Designing a minibinder against molybdopterin-guanine dinucleotide biosynthesis protein A

The target was molybdopterin-guanine dinucleotide biosynthesis protein A from Paenibacillus.

Target sequence: MLSGVILAGGEKGVARSLRLVGGEAFIECQIREMQKVCQEIIVVTNEPRRLLPVVPRSIRILTDYYPGFGVLSGMHAAFALSKYDDLWVIGSHAPYVYSSSSILRLSETKQRQSVQAVLPVMEEKPEALGGVYSRSCLDVITELIRQEESGVIELLQRISWIGIKLTDWRIWDSYVPTNPNPCTN

Starting binder sequence: MEELPDLSGVAPGTKAGFLELAINFLREPGASVREARERFEAFIEDLDEPDKSLARRFFDEALDWYDR

Predicted complex (target, then binder):
């Protein structure tokens, strides 16, 4: 059972999420892929109103309630309210999404190896935003925020995790929209 | 946790839960802020202080995020 988490926070998070790819917003592409395997999907944003045109009503929308701690702020909100113990976490920065079938393999590996996270590895580097996390990471995230840490790297230093090389992902071209952002009035 | 409000008798993550609830009322098609607040007040009617006052602050925080 898997919760999908889309971190659309930060200075340009909403703008990146709204960039058009093939006639639809990038976040719509992310939601469609997550819907194949996630029992719920959570969007964390600092501008909820701007996302309403492209986020279905069945999708949960949360805000950071500990702003100023980077991705840890958004993860804290989502992990606190997740219905399920395994969370697929993605950001808005990367112009691609891993296939849902690859993420199911990460989820299965996480359970089998009894680790707190399984991360895809791209060019020998783990992708912290793209992996499957245990909700048990919430306690570590909370402690890091109390210590005024904001980096996901500090999280990875404190949890058990495994990196897995994935090769089945879809690149979405980065481009400037051909018209004004449709969500601005 | 010294940075989070003390919500005595309230489960962990309850601030985030009230924020989500407020967003759900605010995002209802055609809802005014006044209507969303009225529905939120009805939801928290049975809370005791200080939890009720804290929940109201969380509505105001959610409104601030929502209108950005």
């Amino acid at each position: 059972m898997l919760s999908g988490v889309i971190l659309a926070g930060g200075e340009k998070g909403v703008a990146r999420s709204l960039r058009l790819v093939g006639g639809e917003a990038f976040i719509e592409c992310q939601i469609r892929e997550m819907q194949k395997v996630c029992q719920e999907i959570i969007v964390v944003t600092n501008e909820p109103r701007r996302l309403l045109p492209v986020v279905p009503r069945s999708i949960r929308i949360l805000t950071d309630y500990y702003p100023g701690f980077g991705v840890l702020s958004g993860m804290h909100a989502a992990f606190a309210l997740s219905k399920y113990d395994d969370l697929w976490v993605i950001g808005s920065h990367a112009p691609y999404v891993y296939s849902s079938s690859s993420i199911l393999r990460l989820s299965e590996t996480k359970q089998r190896q009894s680790v707190q996270a399984v991360l895809p590895v791209m060019e020998e580097k783990p992708e912290a935003l793209g992996g499957v996390y245990s909700r048990s990471c919430l306690d570590v995230i909370t402690e890091l925020i109390r210590q005024e840490e904001s980096g996901v790297i500090e999280l990875l230093q404190r949890i058990s995790w495994i990196g897995i090389k994935l090769t089945d992902w879809r690149i979405w071209d980065s481009y400037v929209p051909t018209n004004p952002n449709p969500c601005t009035n | 946790m010294e940075e989070l409000p003390d919500l005595s008798g309230v489960a962990p993550g309850t601030k985030a839960g009230f924020l989500e609830l407020a967003i759900n009322f605010l995002r209802e098609p055609g809802a005014s802020v006044r209507e969303a607040r009225e529905r939120f007040e009805a939801f928290i009617e049975d809370l005791d202080e200080p939890d009720k006052s804290l929940a109201r602050r969380f509505f105001d925080e959610a409104l601030d995020w929502y209108d950005r």

All structures and outcomes here were predicted by computation, not measured in an experiment.

Round 1 made the binder substitutions L4F, K15E and R27K. L4 had rested on target Y66 and K15 on target Y65, while R27 lay against target L52 and I61 and hydrogen-bonded to the I59 backbone. With these changes, the binder was predicted to bind less tightly, so the starting design remained the parent. The variant could not be placed reliably on the target, leaving the cause unclear.

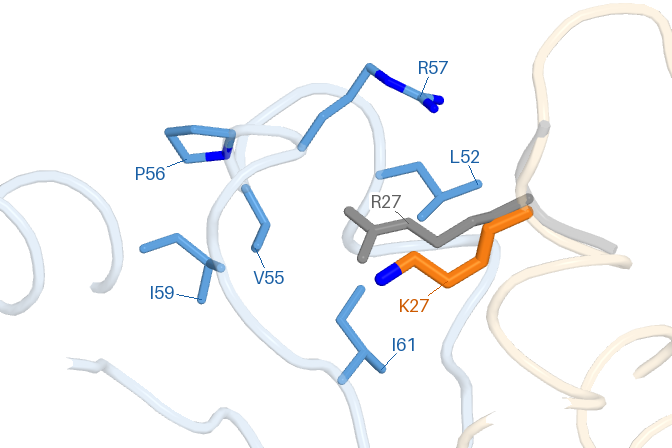
R27K overlaid on the parent's pose near target L52, I59 and I61, with the old side chain gray, the new one orange and target residues blue. Throughout, dashed lines are the polar contacts of just the one model drawn; some don't hold up in repeat predictions, and the text doesn't count them.

Round 2 combined E3I, K15Q and E28P. E3 had no lasting contact, K15 touched target Y65, and E28 formed a salt bridge with target R57. Predicted binding moved downward, and the parent stayed. No dependable binding arrangement emerged. Losing the salt bridge may have contributed, but that change was not tested alone.

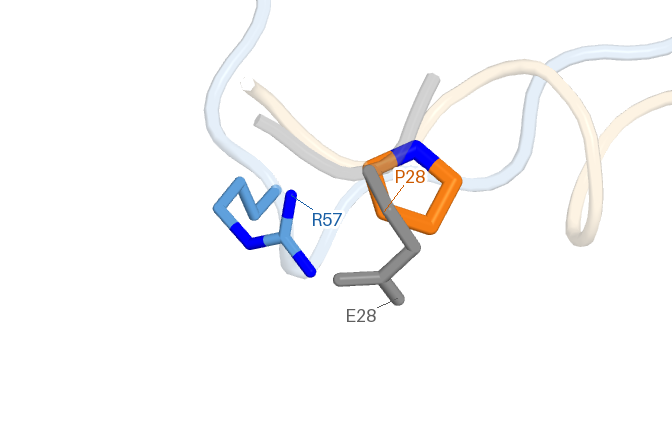
E28P overlaid on the parent's pose beside target R57.

Round 3 tried G17D, at a glycine in the binder's first helix that just grazed target L81. The computed verdict was detrimental, and the substitution was dropped. The variant's placement was uncertain, though a charged carboxylate would plausibly sit poorly beside that leucine.

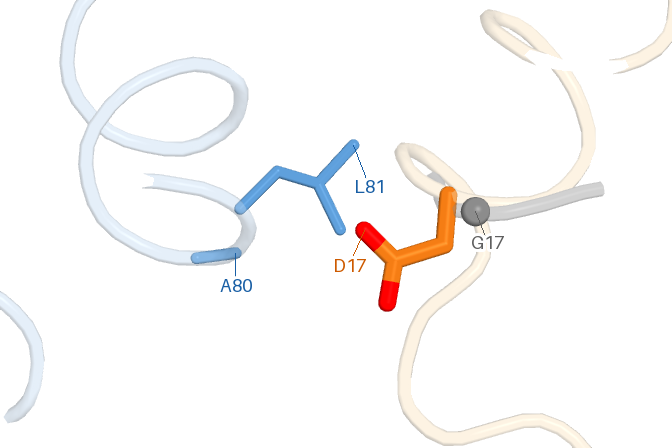
G17D overlaid on the parent's pose near target A80 and L81.

Round 4 made Y66F in the binder's third helix, where the tyrosine leaned on target R49 and L52. The variant was predicted to be a stronger binder and became the parent. Phenylalanine kept both contacts and added target P48. Since only a hydroxyl had been removed, this patch probably preferred a less polar ring.

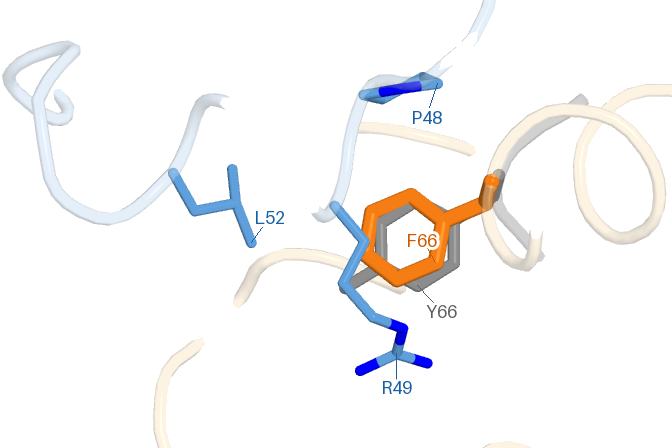
Y66F beside target P48, R49 and L52.

Round 5 paired R27L with F66D. R27 had touched target L52 and I61 and hydrogen-bonded to the backbone of P56 and I59, while binder F66 covered target P48, R49 and L52. With this pair, the binder was expected to bind far less tightly, and both were discarded. There was no reliable complex to inspect, but leucine cannot make arginine's side-chain hydrogen bonds, and aspartate offers little nonpolar surface. Either could have been costly.

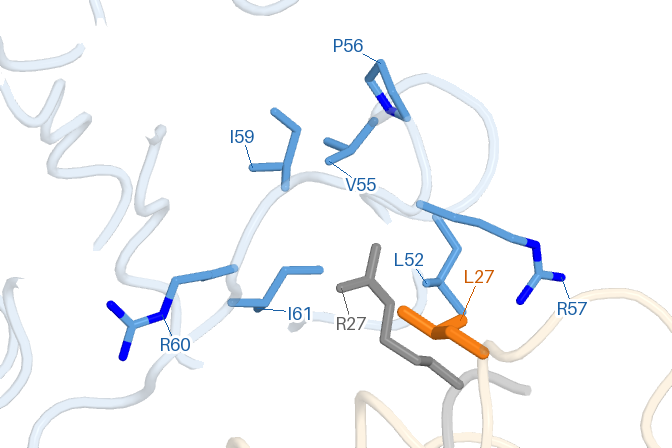
R27L near target L52, P56, I59 and I61.

Round 6 introduced K15I and W65R. K15 sat against target Y65, and W65, in the third helix, against target N46, T63 and P67. Modelled binding rose, and both were carried forward. I15 still touched target Y65, while R65 hydrogen-bonded to target T63 and the D64 backbone and formed a salt bridge with D64. Binder L7 and L19 also gained contacts with target Y65 and T63, respectively. Isoleucine may have suited the aromatic ring and arginine the polar loop, but their effects could not be separated.

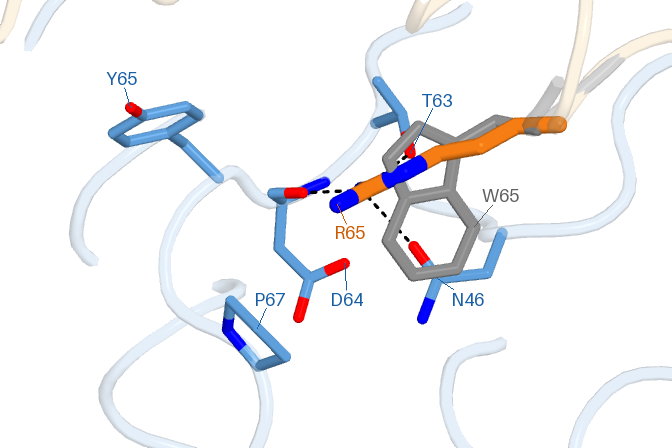
W65R near target N46, T63, D64 and P67.

Round 7 made G13K and A16Y in the first helix. G13 only brushed target A80 and L81, and A16 rested on that same leucine. The pair was computed to be beneficial and joined the parent. K13 remained marginal, but Y16 reached target D64, Y65, H76, A77, A80 and L81 and hydrogen-bonded to H76. Binder R65 lost its salt bridge. A ring filling the space between the target's loop and helix was the likeliest explanation, although A16Y was not isolated.

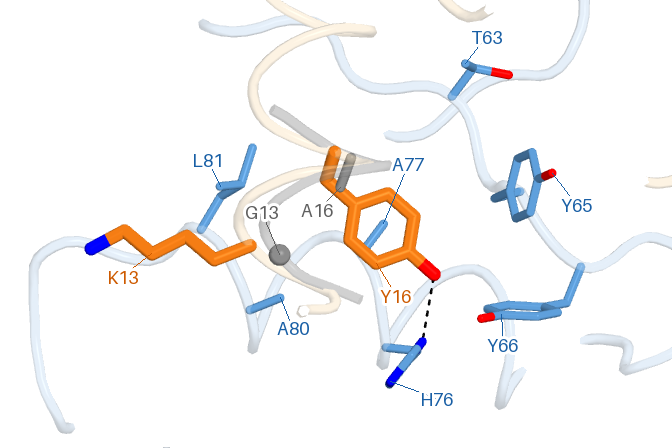
A16Y and G13K near target Y65, H76, A77, A80 and L81.

Round 8 tested the reversions Y16A and F66Y. Y16 spanned the target's loop and helix around Y65 and H76, and F66 lay on target P48, R49 and L52. The variant was predicted to be a much weaker binder than the parent, which was retained. A16 reached only target L81, whereas the restored tyrosine kept all of phenylalanine's partners. That pointed to the emptied space at position 16, though round 4 suggested that the returning hydroxyl also cost something.

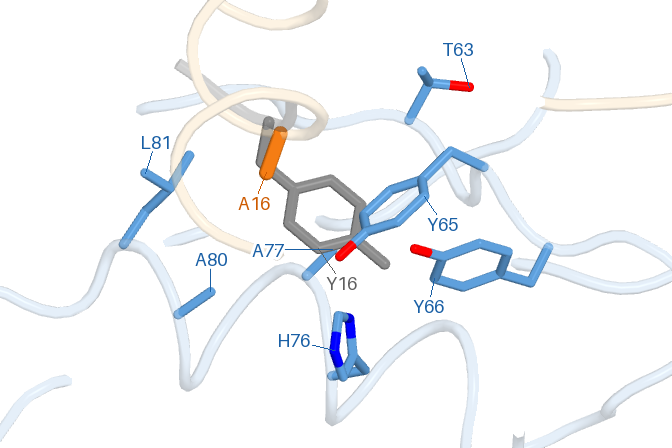
Y16A near target Y65, H76, A77, A80 and L81.

Round 9 brought in F25L, E61Y and F66W. Neither F25 nor E61 touched the target consistently, while F66 met target P48, R49 and L52. With all three, the binder was predicted to bind more tightly, and it became the parent. L25 stayed off the interface and W66 covered the same patch as before. Y61, in the third helix, settled against target T63 and Y65 and hydrogen-bonded to the D64 backbone, and binder R65 regained its salt bridge. The added aromatic surface plausibly helped, but no single substitution could be credited.

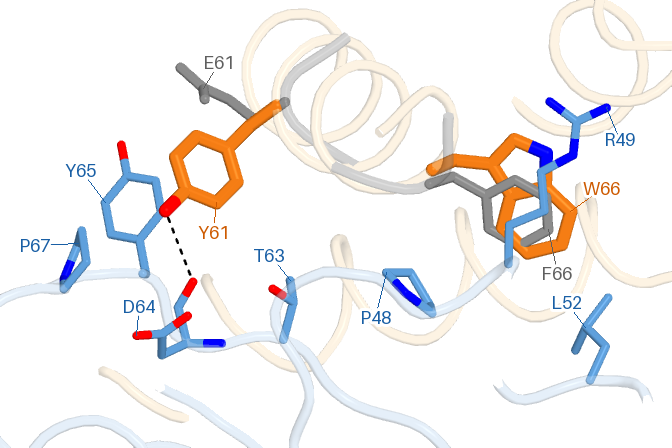
F66W and E61Y near target P48, R49, L52, T63, D64 and Y65.

Round 10 combined D6Y, K13W and R65Y. D6 had no regular partner and K13 skimmed target A80 and L81. R65 touched target N46, hydrogen-bonded to T63 and paired with D64. Predicted binding fell sharply, and the parent stood. None of the new side chains held a contact, and the binder shifted, with R27 losing its bond to the target P56 backbone. Removing arginine's polar links at position 65 may have loosened the arrangement.

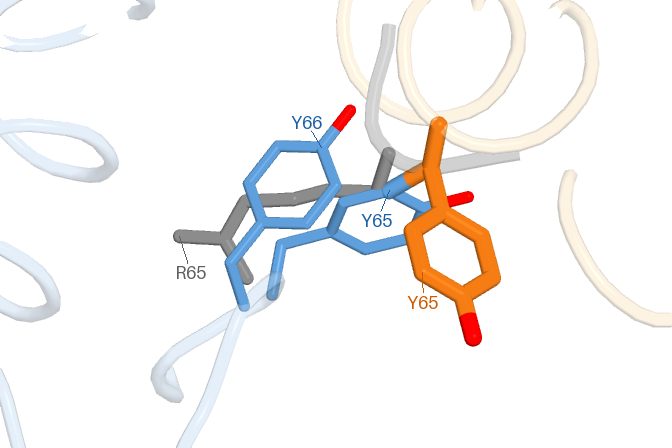
R65Y near target Y65 and Y66, with the parent overlaid on the new pose.

Round 11 tried L19W and P29Y. L19, in the first helix, lay on target T63 and Y65, and the loop residue P29 on target R57. The computed verdict was strongly detrimental, so neither was kept. W19 met target P48, L62 and T63 but left Y65, and Y29 found no stable partner. Binder P12, Y16 and E20 also lost contacts, suggesting that the bulky tryptophan had disturbed how the first helix sat.

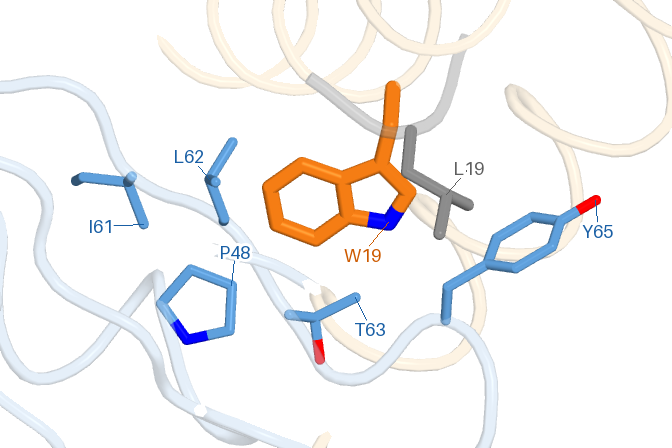
L19W near target P48, L62, T63 and Y65.

Round 12 made E20T and W66L. E20 formed a salt bridge with target R60 and touched L62 and L81, while binder W66 covered target P48, R49 and L52. The variant was modelled as a far weaker binder and was set aside. Its position on the target was unresolved, but the missing charge and the missing ring were both plausible causes.

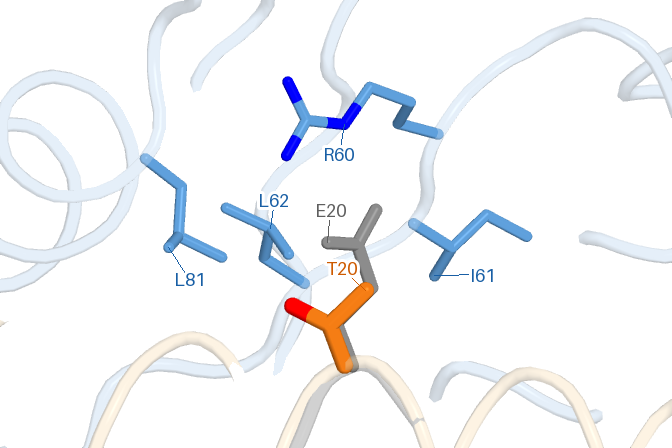
E20T overlaid on the parent's pose near target R60, L62 and L81.

Round 13 tested E20A and R65A, at residues that formed salt bridges with target R60 and D64, respectively. With both alanines, the binder was expected to bind less tightly, and the parent stayed. A20 hardly reached its former partners, and A65 touched target P48 and T63 without polar bonds. New contacts elsewhere, including binder P5 on target Y66 and I145, apparently did not make up for the lost charge pairs.

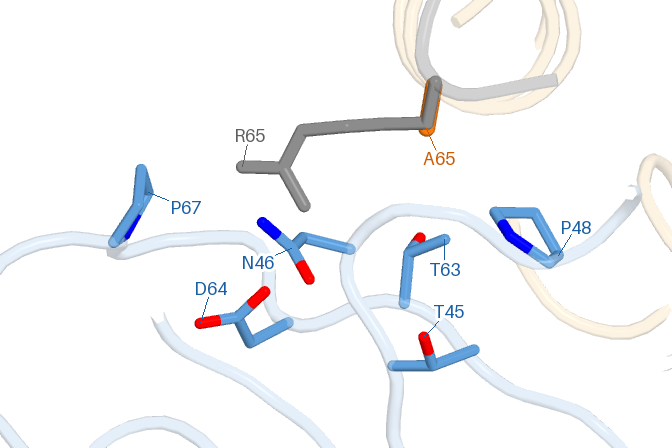
R65A near target N46, P48, T63 and D64.

Round 14 made L4P in the binder's opening loop, where L4 no longer had a consistent contact. Predicted binding moved neither clearly up nor down, and the parent was kept. P4 touched target Y65, while R65 lost its hydrogen bond to target T63 and its salt bridge with D64. The gains and losses may have roughly cancelled.

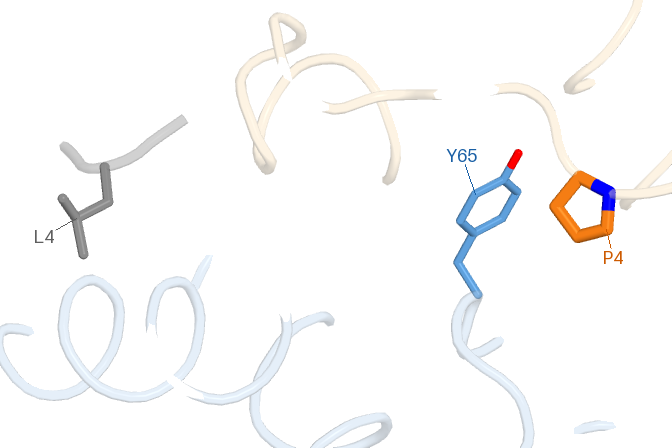
L4P beside target Y65, with the parent overlaid on the new pose.

Round 15 shortened two neighbors with L19A and E20D. L19 had rested on target T63 and Y65, and E20 had engaged target R60, L62 and L81. The pair was computed to be highly detrimental and was dropped. D20 kept the salt bridge but no longer reached target L81, and A19 held no contact. Binder I15, Y16 and I23 lost contacts too. Side-chain reach therefore seemed to matter here as well as charge.

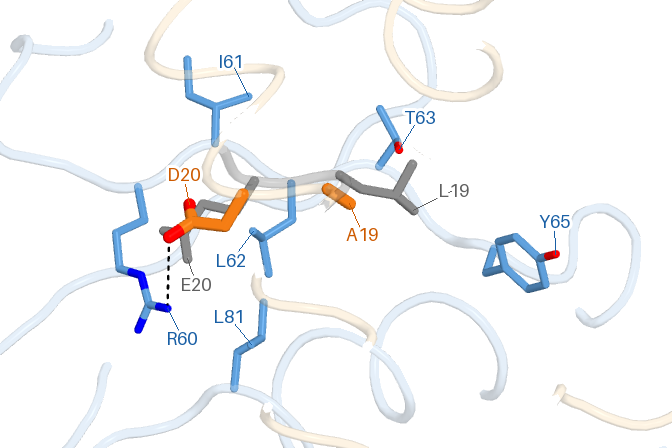
E20D and L19A near target R60, L62, T63, Y65 and L81.

Round 16 paired I15W with R27L. I15 touched target Y65 and Y66, while R27 lay along target L52, R57 and I61 and hydrogen-bonded to the P56 and I59 backbone. The variant was predicted to be a much weaker binder, leaving the parent in place. W15 added target H76, but L27 kept only target L52, and binder I23, Y61 and W66 lost contacts. As in round 5, losing arginine's hydrogen bonds was a likely cause, though R27L again had company.

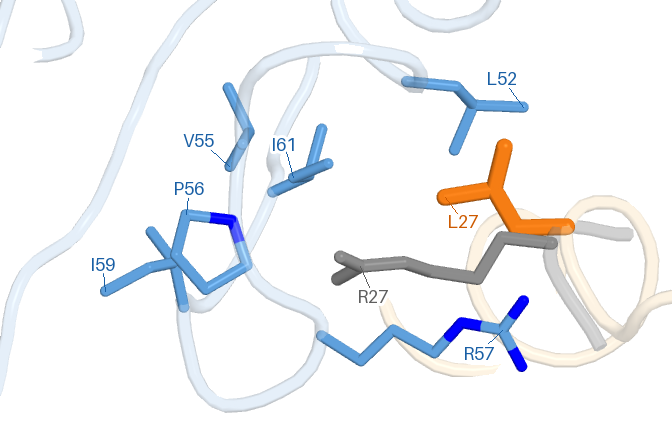
R27L near target L52, P56, R57, I59 and I61.

Round 17 introduced P12L and R68Y. P12 sat on target H76, and the terminal R68 lightly brushed target N46 and E47. With these substitutions, the binder was predicted to bind about as tightly, and they were not adopted. L12 kept target H76 and added Y66, while Y68 only grazed target E47. The extra contact brought no evident benefit, for reasons the structure left open.

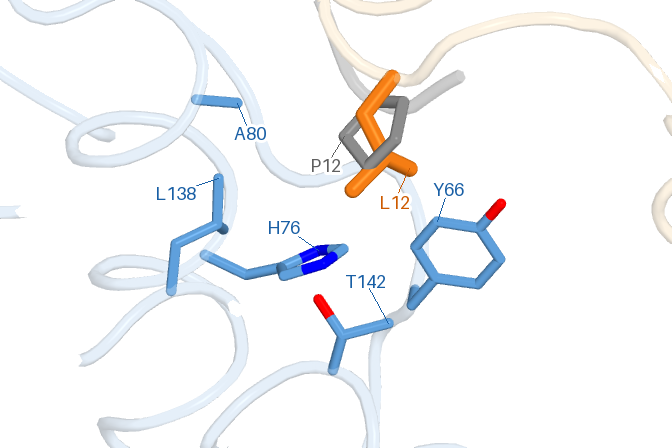
P12L near target Y66, H76 and A80.

Round 18 made E3P in the opening loop and R34A in the second helix, neither at a site of lasting target contact. Modelled binding stayed about level, and the parent was unchanged. Both new residues also remained off the interface, which probably explained the result.

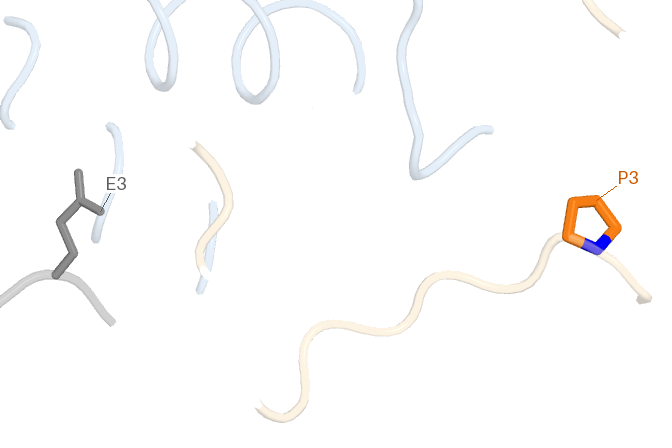
E3P, with the parent overlaid on the new pose and no target residue close enough to draw.

The best design came from round 9. It carried G13K, K15I, A16Y, F25L, E61Y, W65R and Y66W relative to the start, and it was predicted to bind far better, with a confidently modelled interface.

Final binder sequence: MEELPDLSGVAPKTIYGFLELAINLLREPGASVREARERFEAFIEDLDEPDKSLARRFFDYALDRWDR

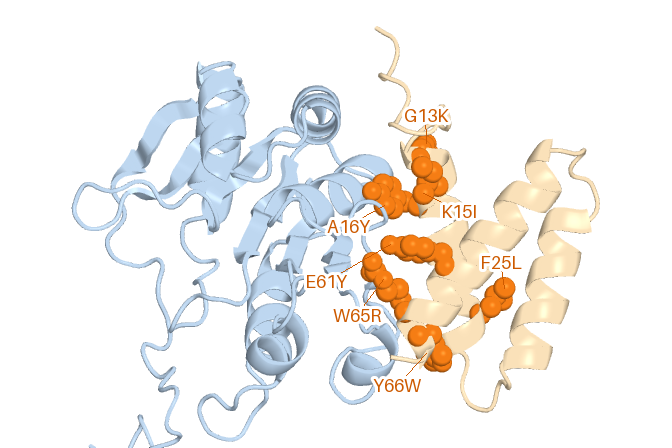
The final complex, with the target pale blue, the binder pale orange and side chains that differ from the start as orange spheres.

For this target, the predictions favored nonpolar and aromatic cover around its T63 to Y66 loop, supplied by binder I15, L19, I23, F58 and Y61. They favored a tyrosine at binder position 16, reaching from that loop to the target helix at H76, and a ring without a hydroxyl, phenylalanine or tryptophan, at binder position 66 against target P48, R49 and L52.

Around that core, they favored long polar side chains on the binder: arginine at 27 for the target's P56 and I59 backbone, glutamate at 20 for target R60, and arginine at 65 for target T63 and D64. Binder E28 and D67 added salt bridges to target R57 and R49.

The predictions argued against aspartate at binder position 17, shrinking positions 16, 19 or 20, tryptophan at 19, replacing the arginines at 27 and 65, and giving up the ring at 66. Most of those warnings came from combined substitutions, so they were firmer for the combinations than for any one residue.